Engineer: The target is a PUM-HD domain-containing protein from Protostomia.

Target sequence: MYGCRVIQKALECITQDQQKDIVRELDGHVLKCVKDQNGNHVVQKCIECVDPMALQFIINAFQGQVFTLSTHPYGCRVIQRILEHCTGDQTSQCLRSYTNIPNSCYRDQYGNYVIQHVLEHGKPEDKSKIVGVVRGGVLKLSQHKFASNVVEKWV

Starting minibinder: AIKKLLQKVKEELEFEKFEYRITKRILKILTRDNGNEAVKKLIQLVEQAIKRMKRIIIRLIDEIEQIQKEIEEAA

Computed backbone of the complex, before any changes:
């Protein structure tokens, strides 16, 4: 618990080359950290502060896991940080697994926020897929507790 | 139930060892750069965190040994 906060603070104070050395230790532990109530903050801080080129192992670890993580209380936040801070190629790799977003994601208490972030930060082709779903289901989505947030973001 | 608890504690230990490793590397980096007063304060916090992690690791090892002993006695 306190170790995670110290790690986060140190990442803010050291050089990018030094950050690279530290994040190497995360390799092999990424998914466990992302799902941990304290570890997810370390991963988020890395994405915010560290050179995105040094974070490719995180993108690779997410292969096949993106939908599961999108509906996870901590995983959804990490995906949002990736969309905000990583390169277009990295976000495209991440979202490639996300190509057939189940409608249940729009209605998920966590997944709806990830979809909103794709609308804000995503590539045109990814945005267009979401827009198509929203346009086809405006009434139904607008009446849902969480999916309505996606409709509101779109307008 | 008891074997699931043992697995959970083992996973906590591996995560704590991982945090300990990262924190030790941070200490090495910070002490090498001998910078300013803000870095000196951070070094002290890192050293305190390392001390706590050592105690936690020892407790988790002892807990695992105790749980394993209970499993063996029940068999």
């Amino acid at each position: 618990m306190y170790g995670c906060r110290v790690i986060q603070k140190a990442l803010e104070c050291i050089t990018q080359d030094q950050q690279k050395d530290i994040v190497r230790e995360l390799d092999g532990h990424v998914l466990k950290c992302v799902k941990d109530q304290n570890g997810n903050h370390v991963v988020q801080k890395c994405i915010e502060c560290v050179d995105p080129m040094a974070l490719q192992f995180i993108i690779n670890a997410f292969q096949g896991q993106v939908f599961t993580l999108s509906t996870h209380p901590y995983g959804c936040r990490v995906i949002q940080r990736i969309l905000e801070h990583c390169t277009g190629d990295q976000t495209s790799q991440c979202l490639r697994s996300y190509t057939n977003i189940p409608n249940s994601c729009y209605r998920d208490q966590y997944g709806n926020y990830v979809i909103q972030h794709v609308l804000e930060h995503g590539k045109p082709e990814d945005k267009s897929k979401i827009v198509g779903v929203v346009r086809g289901g405006v009434l139904k989505l607008s009446q849902h507790k969480f999916a309505s947030n996606v409709v509101e973001k779109w307008v | 139930a008891i074997k699931k608890l043992l697995q959970k504690v083992k996973e906590e230990l591996e995560f704590e060892k991982f945090e300990y490793r990262i924190t030790k590397r941070i200490l090495k980096i910070l002490t090498r750069d001998n910078g300013n007063e803000a870095v000196k304060k951070l070094i002290q916090l890192v050293e305190q965190a390392i001390k706590r992690m050592k105690r936690i690791i020892i407790r988790l090892i002892d807990e695992i040994e105790q749980i394993q002993k209970e499993i063996e006695e029940a068999a």

Analyst: All structures and outcomes here are computed predictions, not measurements.

Engineer: Does the binder mutation I29->S favour predicted binding or disfavour it?

Analyst: Disfavours it. I29, in helix 1, rests against target Q18 and I22. With serine the binder cannot be placed reliably, perhaps because that nonpolar contact is missing. The start remains the parent sequence, which only an improvement replaces.

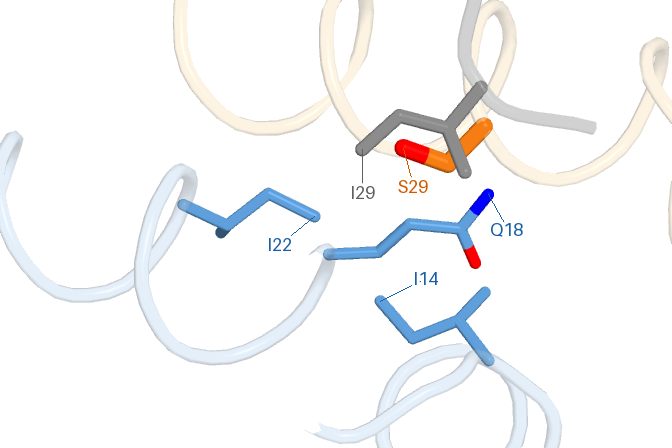
I29->S near target I14, Q18 and I22, with the old side chain gray, the new one orange and target residues blue. Only one of the repeated predictions is pictured each time, with dashes for its possible hydrogen bonds; the text goes by what most predictions agree on, which may be fewer bonds.

Engineer: Is E19->M bad news for binding?

Analyst: Neither good nor bad, as modelled. E19, in helix 1, only grazes target M1 and C4. Methionine settles against target C4 and I7, but binder R25 loses target I22, possibly offsetting the gain.

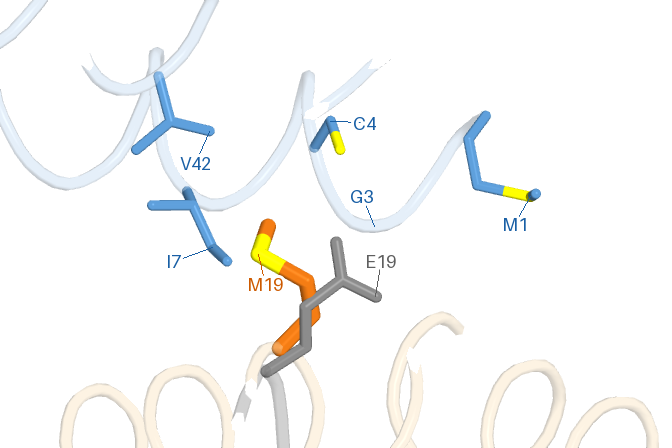
E19->M near target M1, C4 and I7.

Engineer: Does F15->N/I22->Y give stronger binding than the parent sequence?

Analyst: No, predicted binding weakens sharply. In helix 1, F15 covers target K32, C33 and D36, while binder I22 meets target I7 and E25. The mutant has no dependable placement, and this step cannot divide the blame.

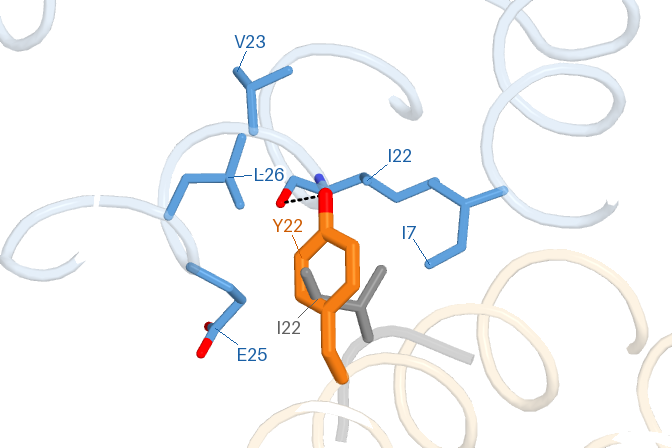
Binder I22->Y near target I7, I22, E25 and L26.

Engineer: Characterise the effect of I29->W.

Analyst: Unfavourable: modelled binding suffers. Tryptophan keeps target Q18 and I22 and adds I14 and D21, while binder R25 loses target I22. The ring touches more, but may be too bulky to sit well.

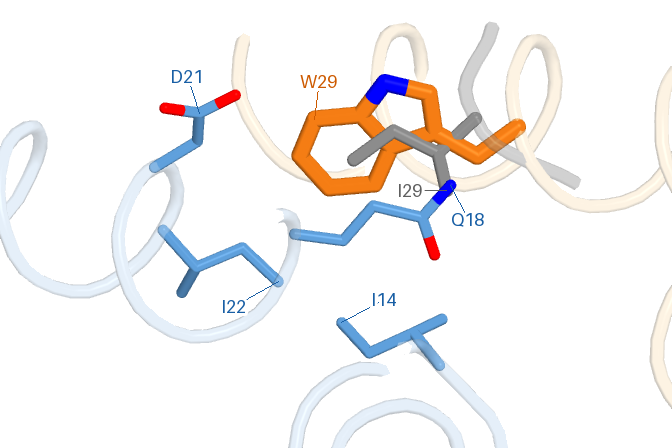
I29->W near target I14, Q18, D21 and I22.

Engineer: Is E19->L/I22->Y expected to enhance affinity or reduce it?

Analyst: To reduce it. No trustworthy complex emerges to show what replaces binder I22's contacts with target I7 and E25. Both steps containing this tyrosine lose, hinting that its rigid ring fits poorly, though neither isolates it.

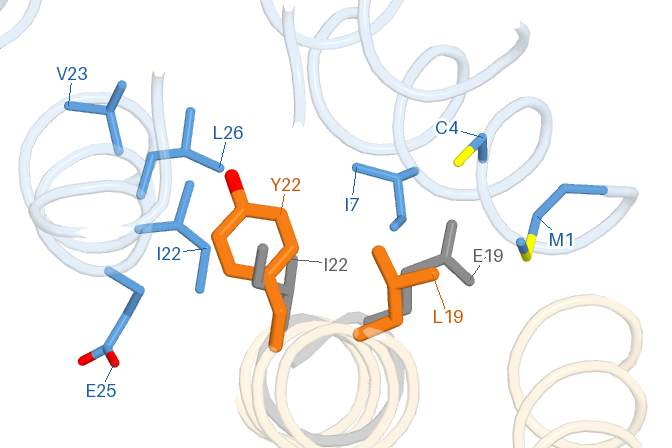
Binder E19->L/I22->Y near target C4, I7, E25 and L26.

Engineer: Does E11->D/L45->E favour binding or disfavour it?

Analyst: The prediction favours it. In helix 2, L45 hardly reaches target V6, whereas E45 forms a salt bridge with target K9. In helix 1, D11 keeps the backbone hydrogen bond to target K32, and E19 gains one to the backbone of target M1. Some packing on target E25 and C13 is lost. The new charge pair plausibly helps, but the mutations arrive together, and both enter the parent sequence.

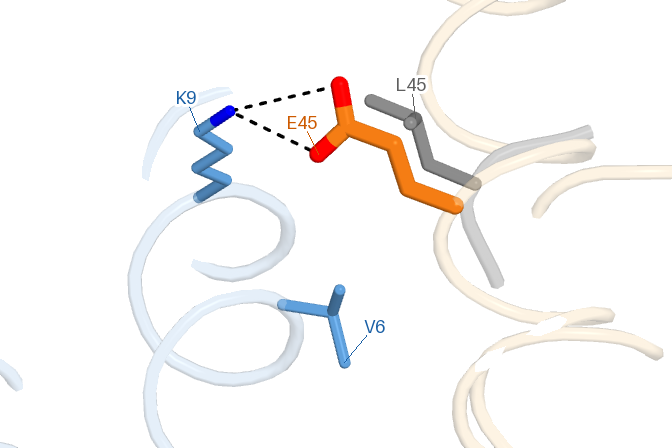
L45->E near target V6 and K9.

Engineer: Is D11->K/E45->D/V46->L bad news?

Analyst: Yes, very bad for predicted binding. K11 loses the hydrogen bond to target K32 and brings a like charge near it. The shorter D45 lies against target V6 instead of pairing with K9, while L46 touches V6 as valine does. The lost polar contacts may explain the drop, though no mutation is isolated.

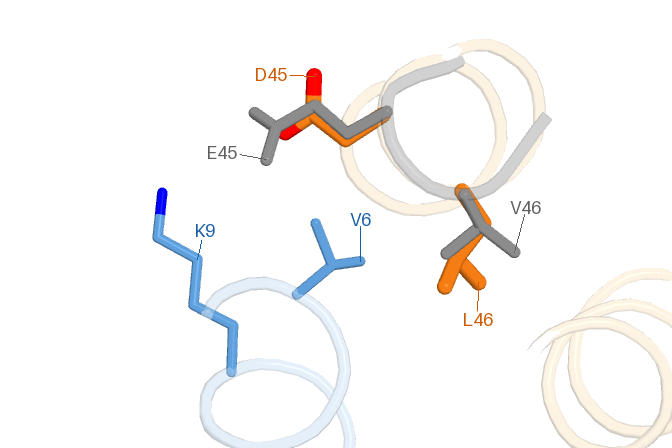
E45->D/V46->L near target V6 and K9.

Engineer: Does R25->W/E45->Q strengthen binding over the parent sequence?

Analyst: No, computed binding weakens. R25, in helix 1, pairs with target E25 and touches target I22; tryptophan trades both for contact with target D21. Q45 reduces the salt bridge with target K9 to a hydrogen bond. Removing these charge pairs is the likely cost.

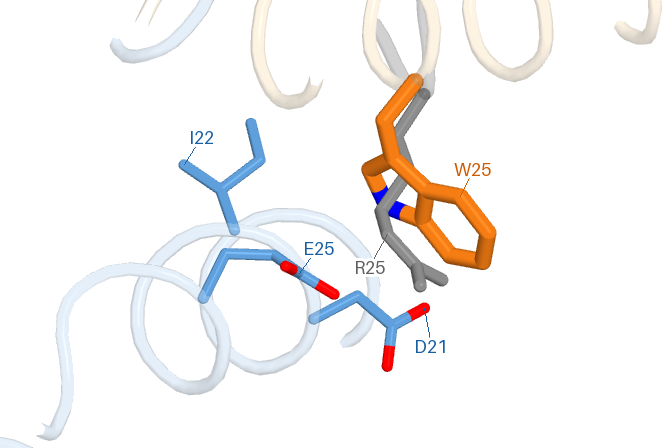
R25->W near target D21, I22 and E25.

Engineer: Characterise the effect of E12->D/I26->E.

Analyst: Strongly unfavourable for predicted binding. Both lie in helix 1, where E12 merely brushes target K32 but I26 nestles among target I7, A10 and I22. The mutant finds no convincing fit, and I suspect the cost of burying a charge in that hydrophobic patch.

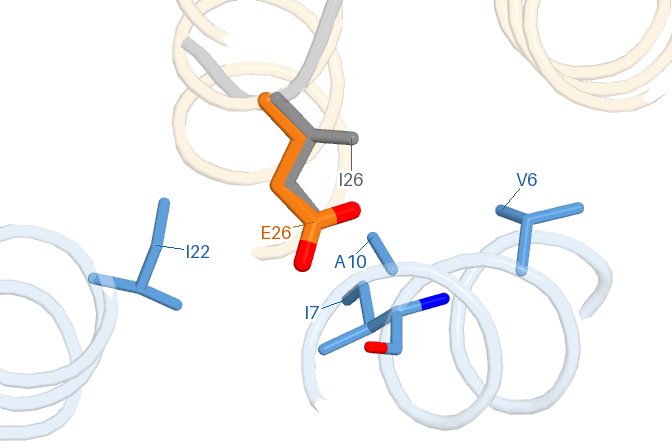
I26->E near target V6, I7, A10 and I22.

Engineer: Is R21->L expected to raise affinity or lower it?

Analyst: Neither. This helix 1 position gives up its salt bridge with target E25, and leucine makes no lasting contact. New packing by binder R25, L42 and A49 may compensate. The parent sequence keeps R21.

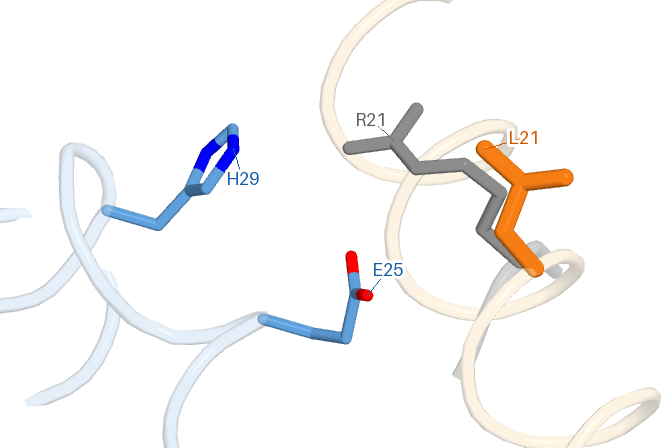
R21->L near target E25 and H29.

Engineer: Does E19->L alone favour binding or disfavour it?

Analyst: Favours it, as modelled, so it joins the parent sequence. Leucine exchanges the hydrogen bond to target M1 for packing against target C4, and binder A49 gains target V6. A nonpolar residue seems to suit this spot, though the contacts do not explain why methionine is neutral in the earlier parent sequence. Suspicion of the tyrosine in E19->L/I22->Y also grows.

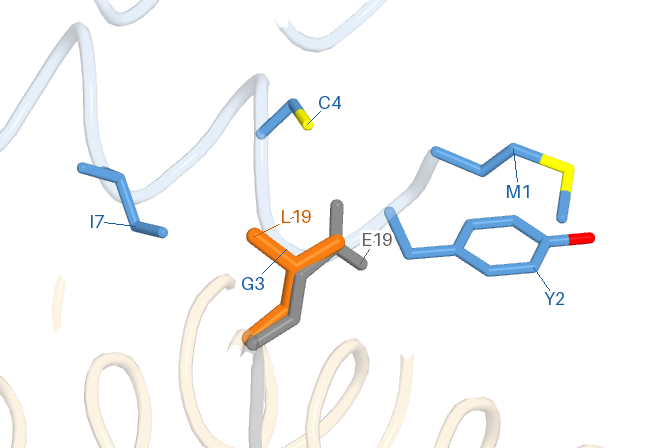
E19->L near target M1, C4 and I7.

Engineer: Is F15->V/T23->V bad news for binding?

Analyst: No, the prediction is about level. V15 reaches target K32, C33 and D36 just as phenylalanine does, suggesting the ring is dispensable. V23, also in helix 1, firms up threonine's faint contact with target G3, V6 and I7. Binder D11 and E14 gain salt bridges to target K32, but L19 loses target C4. The pair is not kept.

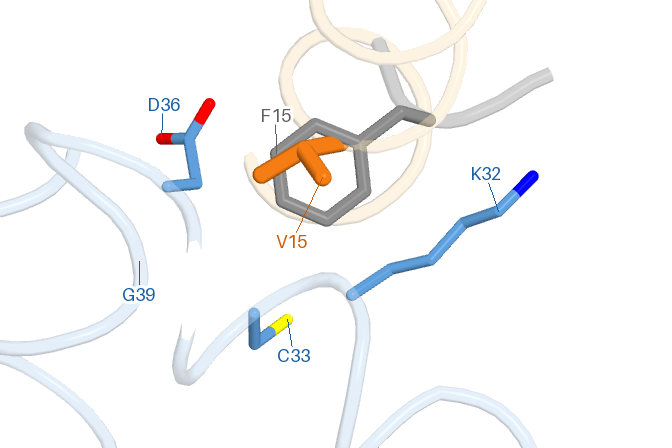
F15->V near target K32, C33 and D36.

Engineer: Does I29->Q/L42->N bring stronger binding than the parent sequence?

Analyst: No, predicted binding is far weaker. I29 lies against target Q18 and I22, and L42, in helix 2, against target K9 and A10. With polar amides at both, the binder has no reliable placement, probably for want of hydrophobic packing.

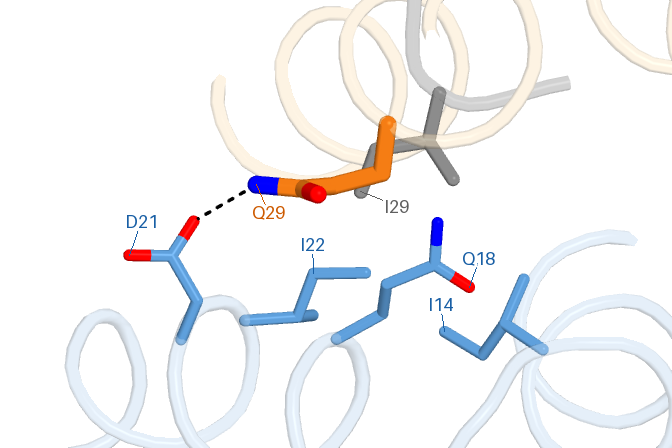
I29->Q near target I14, Q18, D21 and I22.

Engineer: Characterise the effect of K17->Q.

Analyst: Neutral: modelled binding is essentially unaltered. Neither side chain at this helix 1 position holds on to the target. Binder E14 gains a hydrogen bond to target H29 without evident benefit, so K17 stays.

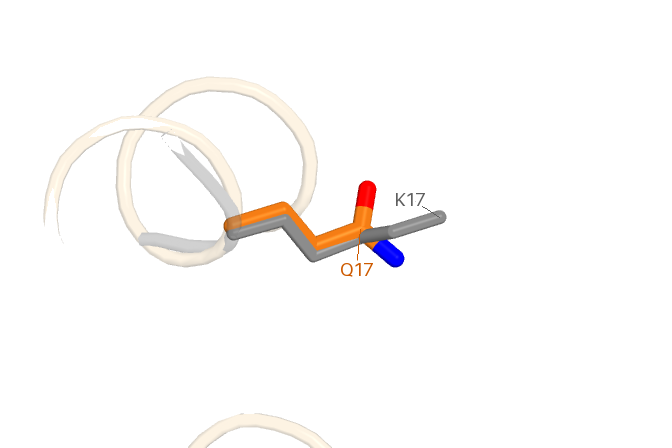
K17->Q, with no target residue close enough to draw.

Engineer: Is F15->V/F18->A/I22->M expected to enhance affinity or reduce it?

Analyst: To enhance it, and all three enter the parent sequence. V15 keeps phenylalanine's partners. F18, in helix 1, touches target L26, H29 and C33, whereas alanine retains only H29. M22 keeps target I7 and E25 and extends to target I22, L26 and V42. Binder D11 gains a salt bridge to target K32 and E14 a hydrogen bond to target H29, while contacts with target C4 and Y2 are lost. Removing the rings may let flexible methionine reach deeper, but no single mutation can take the credit.

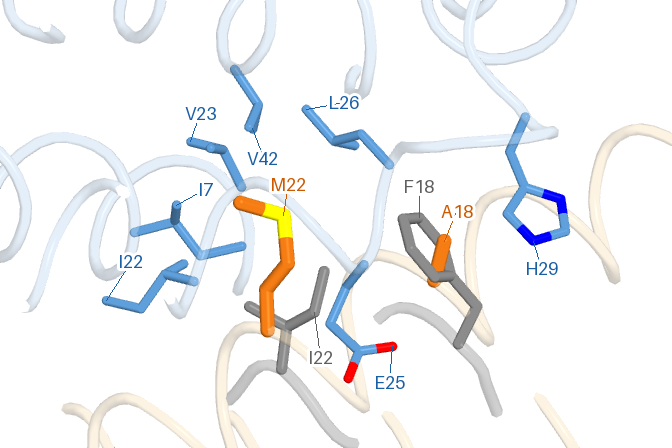
Binder F18->A/I22->M near target I7, I22, L26, H29 and V42.

Engineer: Does K51->R/A75->N favour predicted binding or disfavour it?

Analyst: Neither, it seems. Position 51, in helix 2, and position 75, in the terminal loop, have no stable hold on the target before or after. The parent sequence stands.

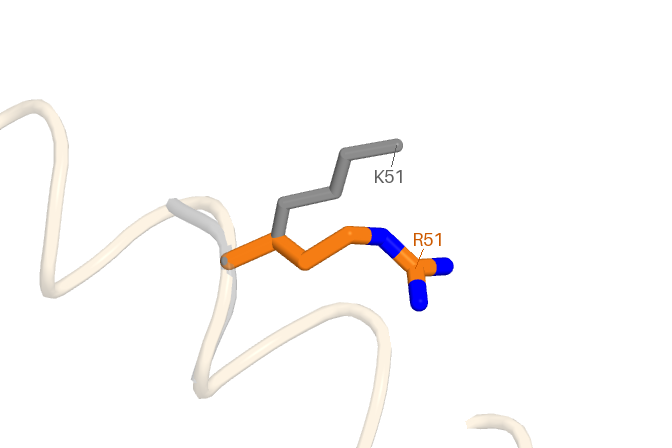
K51->R, with no target residue close enough to draw.

Engineer: Is K40->R/R52->M bad news?

Analyst: Neither good nor bad for computed binding, so the pair is left out. In helix 2, position 40 still has no steady partner, and M52 leans on target Y2 as arginine does, suggesting that contact needs no charge. Binder A49 also picks up Y2.

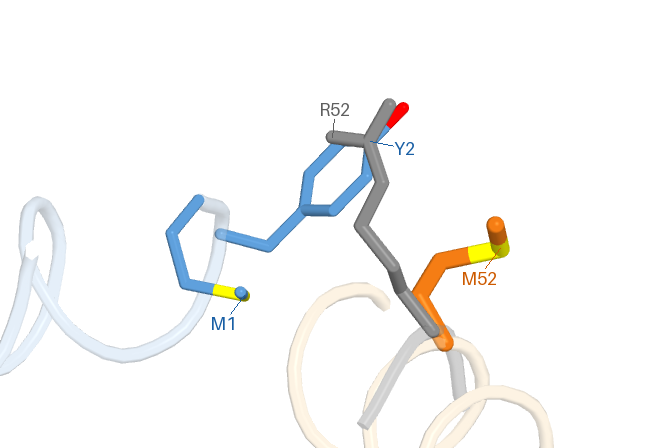
R52->M near target M1 and Y2.

Engineer: Which design is best overall?

Analyst: The one carrying E11->D/F15->V/F18->A/E19->L/I22->M/L45->E. Its predicted binding is far better than the start's, and its interface is modelled with confidence.

Final sequence: AIKKLLQKVKDELEVEKALYRMTKRILKILTRDNGNEAVKKLIQEVEQAIKRMKRIIIRLIDEIEQIQKEIEEAA

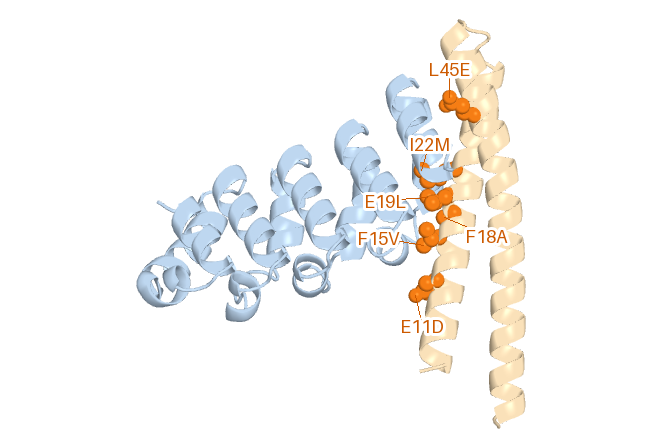
The whole final complex, target pale blue and binder pale orange, with side chains that differ from the start as orange spheres.

Engineer: What does this target want from a binder?

Analyst: The predictions favour an aliphatic face on helix 1: L19 against target I7 and V42, M22 reaching target I7, I22, L26 and V42, I26 against target I7, A10 and I22, and I29 beside target Q18. Small V15 and A18 work in company with M22. Helix 2 adds L42 against target K9 and A10, and V46 against target V6.

Around that face, they favour complementary charges: D11 and E14 for target K32, R25 for target D21 and E25, and E45 for target K9. Binder R21's salt bridge appears dispensable, and positions 17, 40, 51, 52 and 75 tolerate the mutations tried.

They disfavour serine or tryptophan at binder position 29. With less certainty, since the evidence comes from combined mutations, they also argue against tyrosine at 22, polar residues at 26 or 42, lysine at 11, and giving up the salt bridges at 25 and 45.